The surface this binder covers is built mostly from helices, with a short stretch of strand and a few loops alongside, and it mixes exposed hydrophobic side chains with polar and charged ones. It belongs to a DUF3800 domain-containing protein from the Terrabacteria group.

Target sequence: MSARVLFLDDSGKPALGDSSGAVVIGGFSIPAASAPALSRKFAGAKARFFASRGDPAKWEVKATETIRPNPWKRRKNRDLVDETLRILRLLNCTVYTVSIDKTRMHHPMTLETTAPLQMQALVEHFAVECARHGETGLIVSDWSGYGLDAHVSQCVASFVLSRRLPLHPSVYYASSLTTQAIQVADLVAGIRRRIVEGDNRLDALGSRLAAVRTLPNNTNATTHSGRRYTNEIVLF

Starting minibinder, 79 residues: MKISNLHIIKNKKTGKYDIEMYDNNGKLIVKAKDLTKKEAEKKAKEIKKKYGLPEKGLVSSAEYPDEEVFILFTKEKEK

Predicted structure:
Amino acid sequence: MSARVLFLDDSGKPALGDSSGAVVIGGFSIPAASAPALSRKFAGAKARFFASRGDPAKWEVKATETIRPNPWKRRKNRDLVDETLRILRLLNCTVYTVSIDKTRMHHPMTLETTAPLQMQALVEHFAVECARHGETGLIVSDWSGYGLDAHVSQCVASFVLSRRLPLHPSVYYASSLTTQAIQVADLVAGIRRRIVEGDNRLDALGSRLAAVRTLPNNTNATTHSGRRYTNEIVLF
Amino acid sequence: MKISNLHIIKNKKTGKYDIEMYDNNGKLIVKAKDLTKKEAEKKAKEIKKKYGLPEKGLVSSAEYPDEEVFILFTKEKEK
Repeated sequence: MSARVLFLDDSGKPALGDSSGAVVIGGFSIPAASAPALSRKFAGAKARFFASRGDPAKWEVKATETIRPNPWKRRKNRDLVDETLRILRLLNCTVYTVSIDKTRMHHPMTLETTAPLQMQALVEHFAVECARHGETGLIVSDWSGYGLDAHVSQCVASFVLSRRLPLHPSVYYASSLTTQAIQVADLVAGIRRRIVEGDNRLDALGSRLAAVRTLPNNTNATTHSGRRYTNEIVLF
Repeated sequence: MKISNLHIIKNKKTGKYDIEMYDNNGKLIVKAKDLTKKEAEKKAKEIKKKYGLPEKGLVSSAEYPDEEVFILFTKEKEK
């Protein structure tokens, strides 16, 4: 009867001309019973650090406005990220990210090509967490675009059924405007994108994210660029 | 363009291996079951040759109570 929810968002664009250096799908899983507490605590953090923005239900946190060189100089932004990661630890959450390092891409790609591959890998690791707890998993993602979302959901459904994973064979979609957990997933994906990009003006993102339980917990992954990525999946 | 994840699945109880590979629509395009470790290594090499995949790629492991899944991440071969 127990359920676990995976909240996902993406960060970066696969087009080589886009300024992003990586394409990430990422987020976190949480026991379903704990999801209301996550929403209340995250909204509380928004109110605590950004009181002048008013009702936290009426505005959203975006990684692109929080984790960028100039905004990152502001203590409130670092405090919000640190509190978010603390909430994830407190509520028995697990973080998952699958990245594509664009410095290793030789051709432009589209999300239709990259997202199914990233999702297959990510979903397998989420399924491990569900299996360990005897739970059924549900996947909730931010909206990307009707055609892409339908394609990715169909791909995930086929994969889940063929692999016999303990997951609902679908991706469900929710708006980040009304879903605090999707805003948290946006931060997670954004943190990972910036780590892969390696911008030294964004202090200590790697150590911050490493403080949260992460799957895979295998430390042996190394990219062809020689970069070591512990507790994450990097494709290409 | 060919990008794919090759899944090598070890049954912890029997010590036998399955191999699976999925396309970008989530369709299973390669399946082999109940292989010995040596047979699985040979089959994986055959699949990599057939689909033009690099011999080495990034590896992630997903460990279930009853099986371990090794996910080999590959990229399109350069010309």

Every structure and outcome here is a computed prediction, plausible but untested by experiment. Each round makes one or two swaps in the parent, the best binder so far.

Q: Round 1 puts N5D in the binder's first strand and L58F in its fourth. What happens?

A: Predicted affinity falls steeply, and the model cannot place the binder reliably. In the parent, Asn5 hydrogen-bonds to the backbone of target Leu117, and Leu58 rests on target Thr222, Thr223 and Leu235. Either the new charge or the bulkier ring could be responsible.

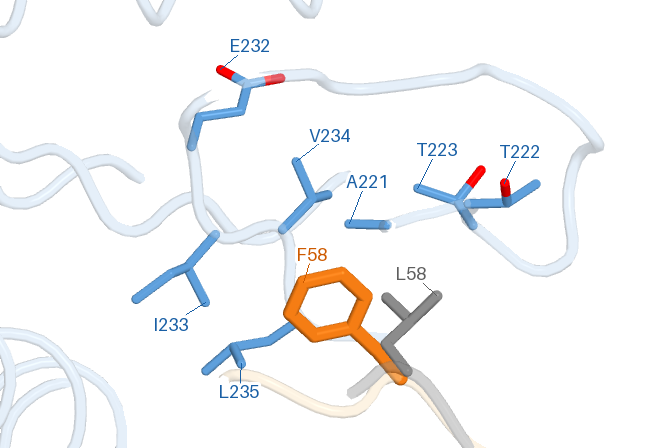
L58F overlaid on the parent's pose, with the old side chain gray, the new one orange, and target residues including Thr222, Thr223 and Leu235 blue. Only one of the repeated predictions is pictured each time, with dashes for its possible hydrogen bonds; the discussion ignores those that don't recur across predictions.

Q: How does E63W, in the fourth strand, fare?

A: The design is far less likely to bind, by the model. Glu63 only grazes target Val128 and Arg132, so its contacts explain little. Tryptophan may be too large here.

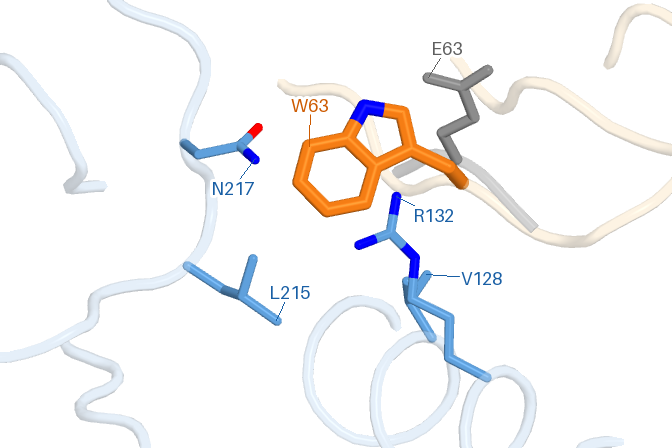
E63W overlaid on the parent's pose, near target Val128 and Arg132.

Q: And A62F, one position earlier?

A: Predicted binding is much weaker, with no convincing complex. Ala62 lightly brushes target Glu124, His125 and Val128, and a phenyl ring probably cannot fit against that helix.

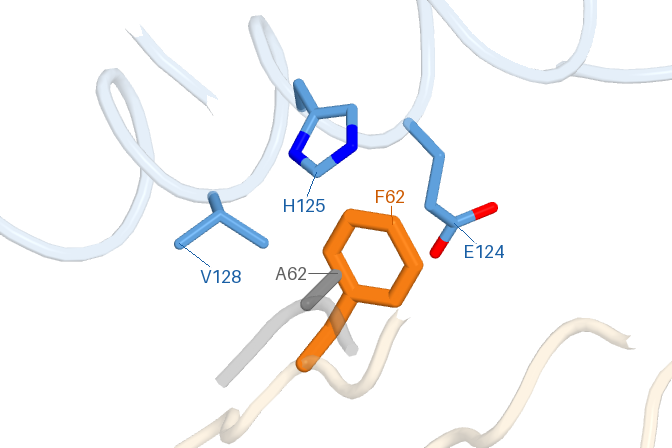
A62F beside target Glu124, His125 and Val128.

Q: What does the loop swap N24D do?

A: It is expected to hurt badly. Asn24 lies on target Pro116 and hydrogen-bonds to the backbone of target Thr113. Aspartate has nearly the same shape, but it adds a charge and cannot donate a side-chain hydrogen bond, a likely mismatch beside a backbone carbonyl.

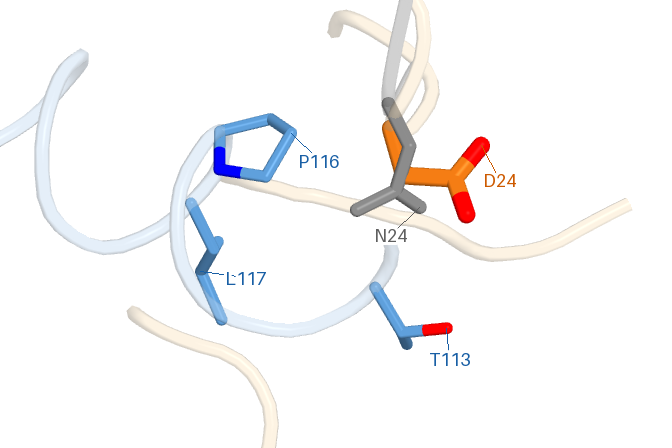
N24D overlaid on the parent's pose, near target Thr113, Pro116 and Leu117.

Q: Round 5 tries F73D in the fifth strand. What follows?

A: The swap is predicted to be severely damaging, and the starting design remains the parent. Phe73 sits among target Ala121, Ile233 and Leu235. Aspartate presumably gives up that hydrophobic packing and puts a charge where water is scarce.

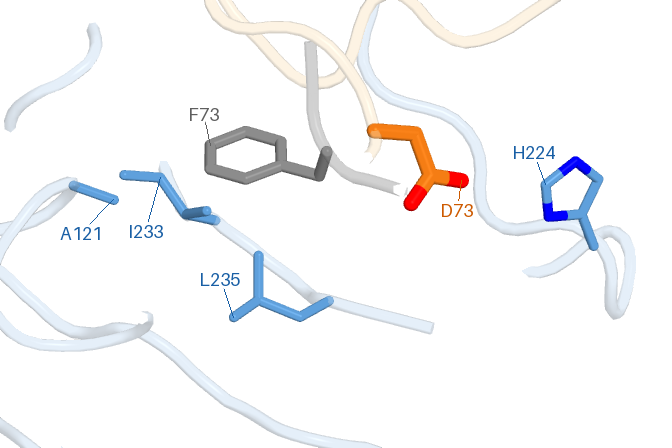
F73D overlaid on the parent's pose, with target Ala121, Ile233 and Leu235.

Q: What about two loop swaps, N24M and P65A?

A: Predicted affinity rises, and both are carried forward. Met24 trades asparagine's hydrogen bonds for packing against target Thr113 and Leu117, which plausibly suits a flexible, nonpolar chain. Pro65 hardly meets target Ala131, and Ala65 has no lasting contact. Met24 offers the easier explanation, but neither swap is tested alone.

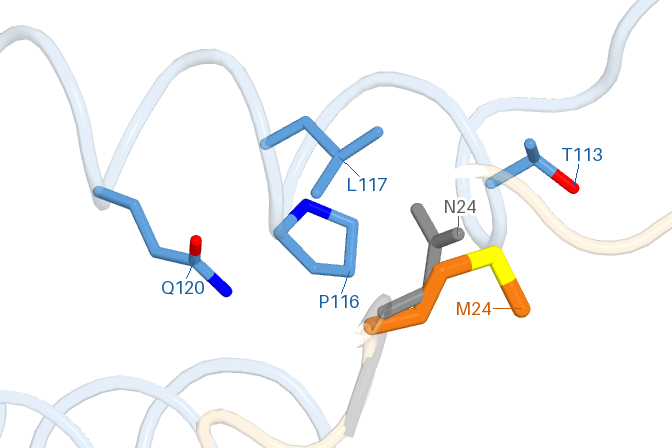
N24M with target Thr113, Pro116, Leu117 and Gln120.

Q: How does the model respond to K56W in the fourth strand?

A: Predicted binding is stronger, making this the new parent. Neither lysine nor tryptophan keeps contact with the target, so the effect may be indirect. Elsewhere, binder Tyr64 and Val69 gain packing on target Ala127 and Glu124, respectively, while some other contacts disappear.

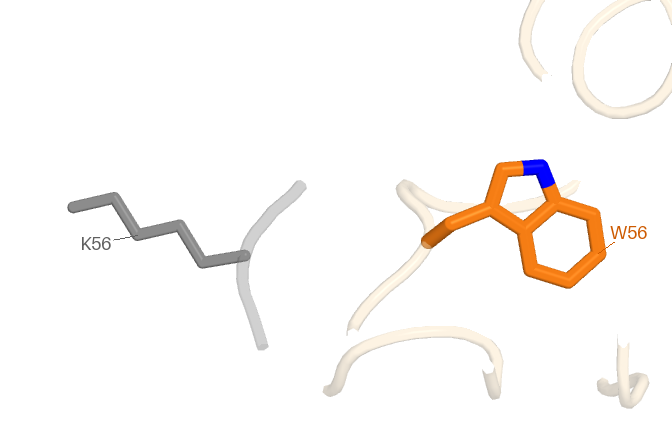
K56W with the old binder overlaid on the new pose and no target residue close enough to draw.

Q: Round 8 makes N5Y in the first strand. What is the result?

A: Predicted affinity falls, so Asn5 stays. Tyrosine keeps the hydrogen bond to the backbone of target Leu117 and adds packing on target Gln120, Ala121 and Leu235, but loses asparagine's hydrogen bond to Gln120. That loss, or the room the ring needs, may outweigh the extra contact.

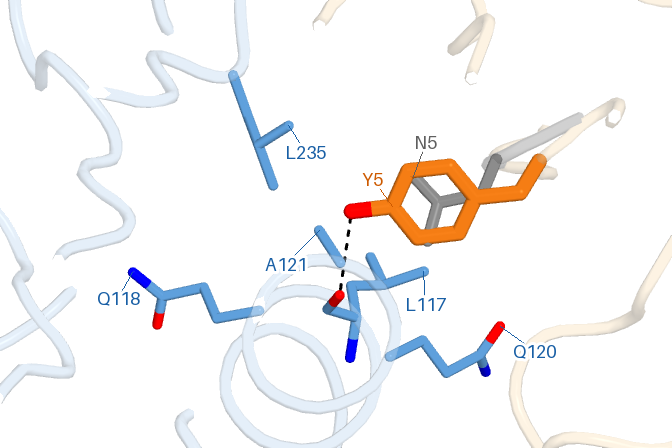
N5Y among target Leu117, Gln120, Ala121 and Leu235.

Q: What comes of Y22W in the second strand, with E76D in the tail?

A: The pair is expected to hurt and is dropped. Trp22 retains tyrosine's contacts with target Phe159, Ser162 and Arg163, reaches target Gln120 and hydrogen-bonds to Ser162. The shorter Asp76 leaves target Phe236 for target His106. These contacts do not show which swap is costly.

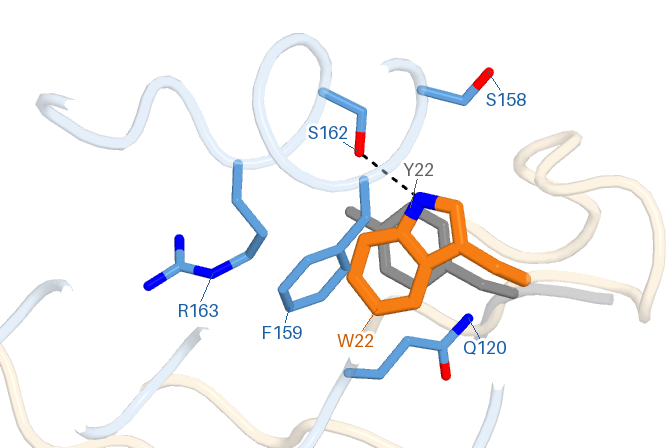
Y22W with target Gln120, Phe159, Ser162 and Arg163.

Q: And H7M in the first strand, together with the loop swap M24I?

A: Predicted binding is far weaker, and no reliable complex emerges. The parent's His7 hydrogen-bonds to target Glu124 and leans on target Phe159, and methionine cannot replace that polar link. Branched isoleucine could also fit differently from Met24 against target Thr113 and Leu117. This round cannot separate the two.

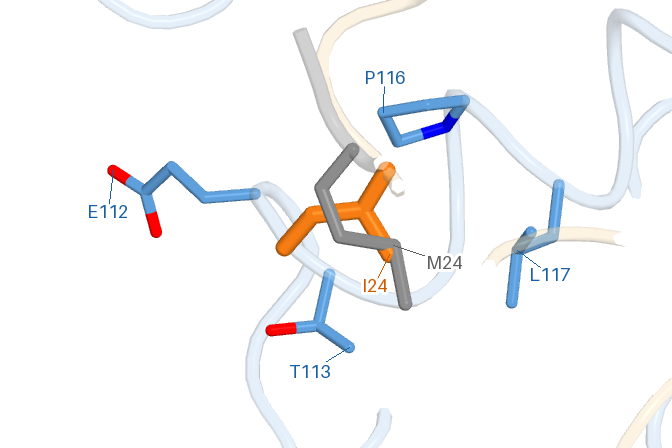
M24I overlaid on the parent's pose, near target Thr113, Pro116 and Leu117.

Q: Round 11 alters both ends of the binder, with M1N and E76Q. How does it fare?

A: Predicted affinity is about unchanged, and the parent stays. Asn1 meets target His107, where Met1 has no steady partner. Gln76 keeps glutamate's contact with target Phe236 and adds hydrogen bonds to the backbones of target His106 and His107. Losses elsewhere, including the bond from binder Asn5 to target Leu117, may cancel those gains.

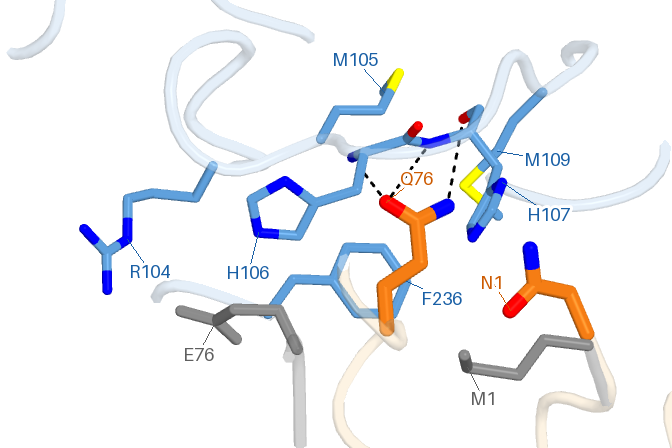
E76Q and M1N, with the old binder overlaid on the new pose, near target His106, His107 and Phe236.

Q: What happens with E20W in the second strand and E76V in the tail?

A: By the model, binding becomes much less likely. Trp20 presses against target Arg163, which Glu20 only skims, and Val76 loses contact with target Phe236. The whole binder shifts, and its Ala62 parts from target Glu124 and His125. Removing a negative charge near arginine may contribute, though neither swap is isolated.

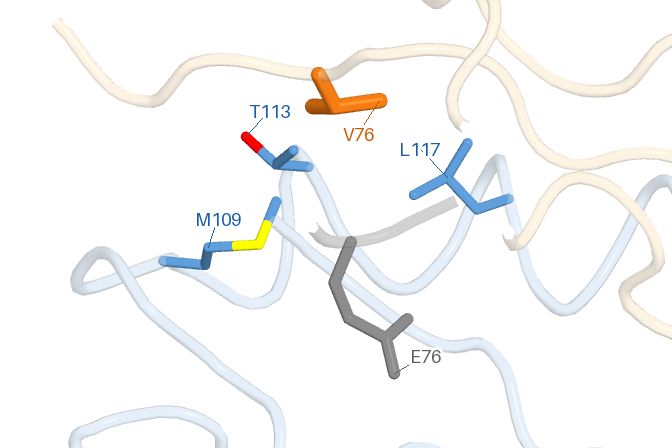
E76V, with the old binder overlaid on the new pose, near target Met109, Thr113 and Leu117.

Q: How about I3M in the opening loop, with G57A in the fourth strand?

A: The pair is predicted to be advantageous and joins the parent. Ile3 touches target Met109, Thr113, Leu117 and Phe236, whereas Met3 touches only Leu117. Binder position 57 has no steady contact before or after, so direct contacts do not explain the gain. Alanine might stiffen the strand, and binder Phe73 does regain packing on target Ala121.

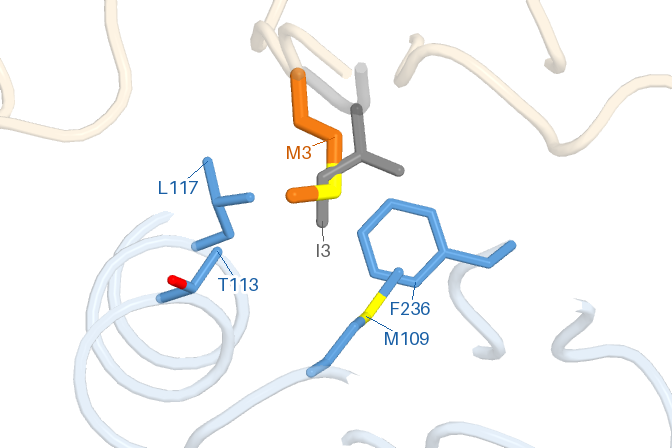
I3M with target Met109, Thr113, Leu117 and Phe236.

Q: Round 14 combines Y22K in the second strand with S60R in the fourth. What follows?

A: Predicted affinity drops sharply, leaving the binder's placement uncertain. Tyr22 lies across target Phe159, Ser162 and Arg163, while Ser60 hydrogen-bonds to target His125 beside Pro216. Lysine removes a ring and brings positive charge near Arg163, and arginine may overfill serine's space. Either could be enough.

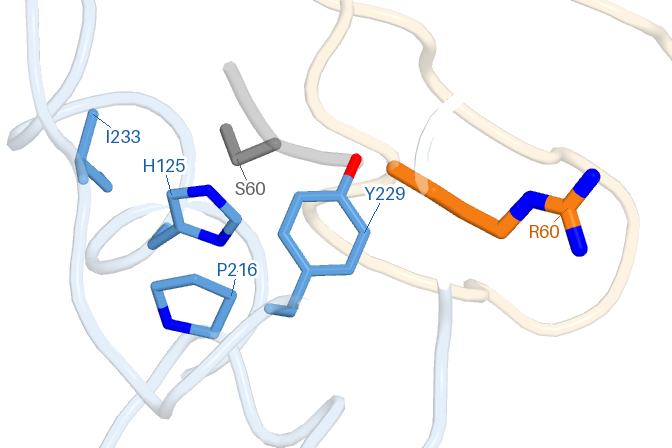
S60R overlaid on the parent's pose, with target His125, Pro216, Tyr229 and Ile233.

Q: What if two loop methionines become isoleucine, with M3I and M24I?

A: The swaps are predicted to be tolerated, with no real change, so the parent is kept. Ile3 recovers its wider contacts, and Ile24 rests on target Pro116 and Leu117 instead of Thr113 and Leu117. Unless the two effects cancel, this hints that G57A mattered in round 13 and that H7M drove the loss in round 10.

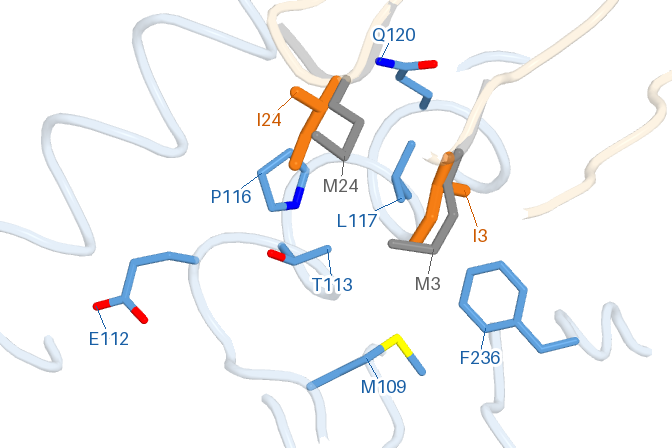
M24I and M3I with target Met109, Thr113, Pro116, Leu117 and Phe236.

The best design comes from round 13. It carries I3M, N24M, K56W, G57A and P65A, and its predicted binding is far stronger than that of the starting binder.

Final sequence: MKMSNLHIIKNKKTGKYDIEMYDMNGKLIVKAKDLTKKEAEKKAKEIKKKYGLPEWALVSSAEYADEEVFILFTKEKEK

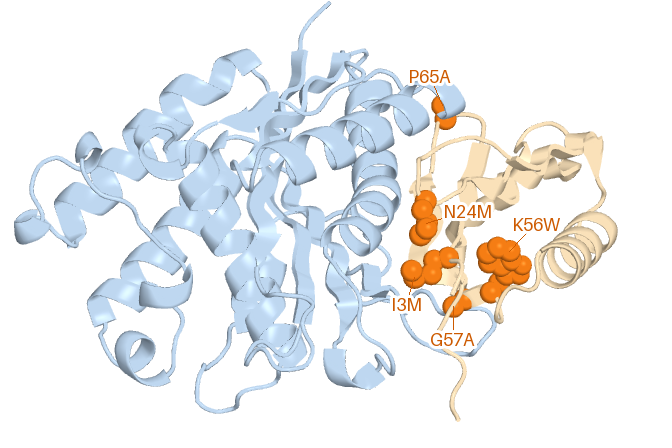
The final complex, with the target pale blue, the binder pale orange and side chains that differ from the start as orange spheres.

The predictions favor a binder that covers the target's hydrophobic patches: Phe73 on target Leu117, Ala121 and Leu235, Tyr22 on target Phe159, and methionine or isoleucine at binder positions 3 and 24 around Leu117. Polar side chains complete the interface, with binder Asn5, Ser60 and Tyr64 hydrogen-bonding to target Gln120, His125 and Glu124, respectively. Binder His7 appears worth keeping, as do Trp56 and possibly Ala57, although these last two make no steady target contact.

The model disfavors aspartate at binder positions 24 and 73 and large rings at 5, 62 and 63. On this target, extra contacts alone do not reliably raise predicted affinity, and a side chain's size and charge seem to matter more.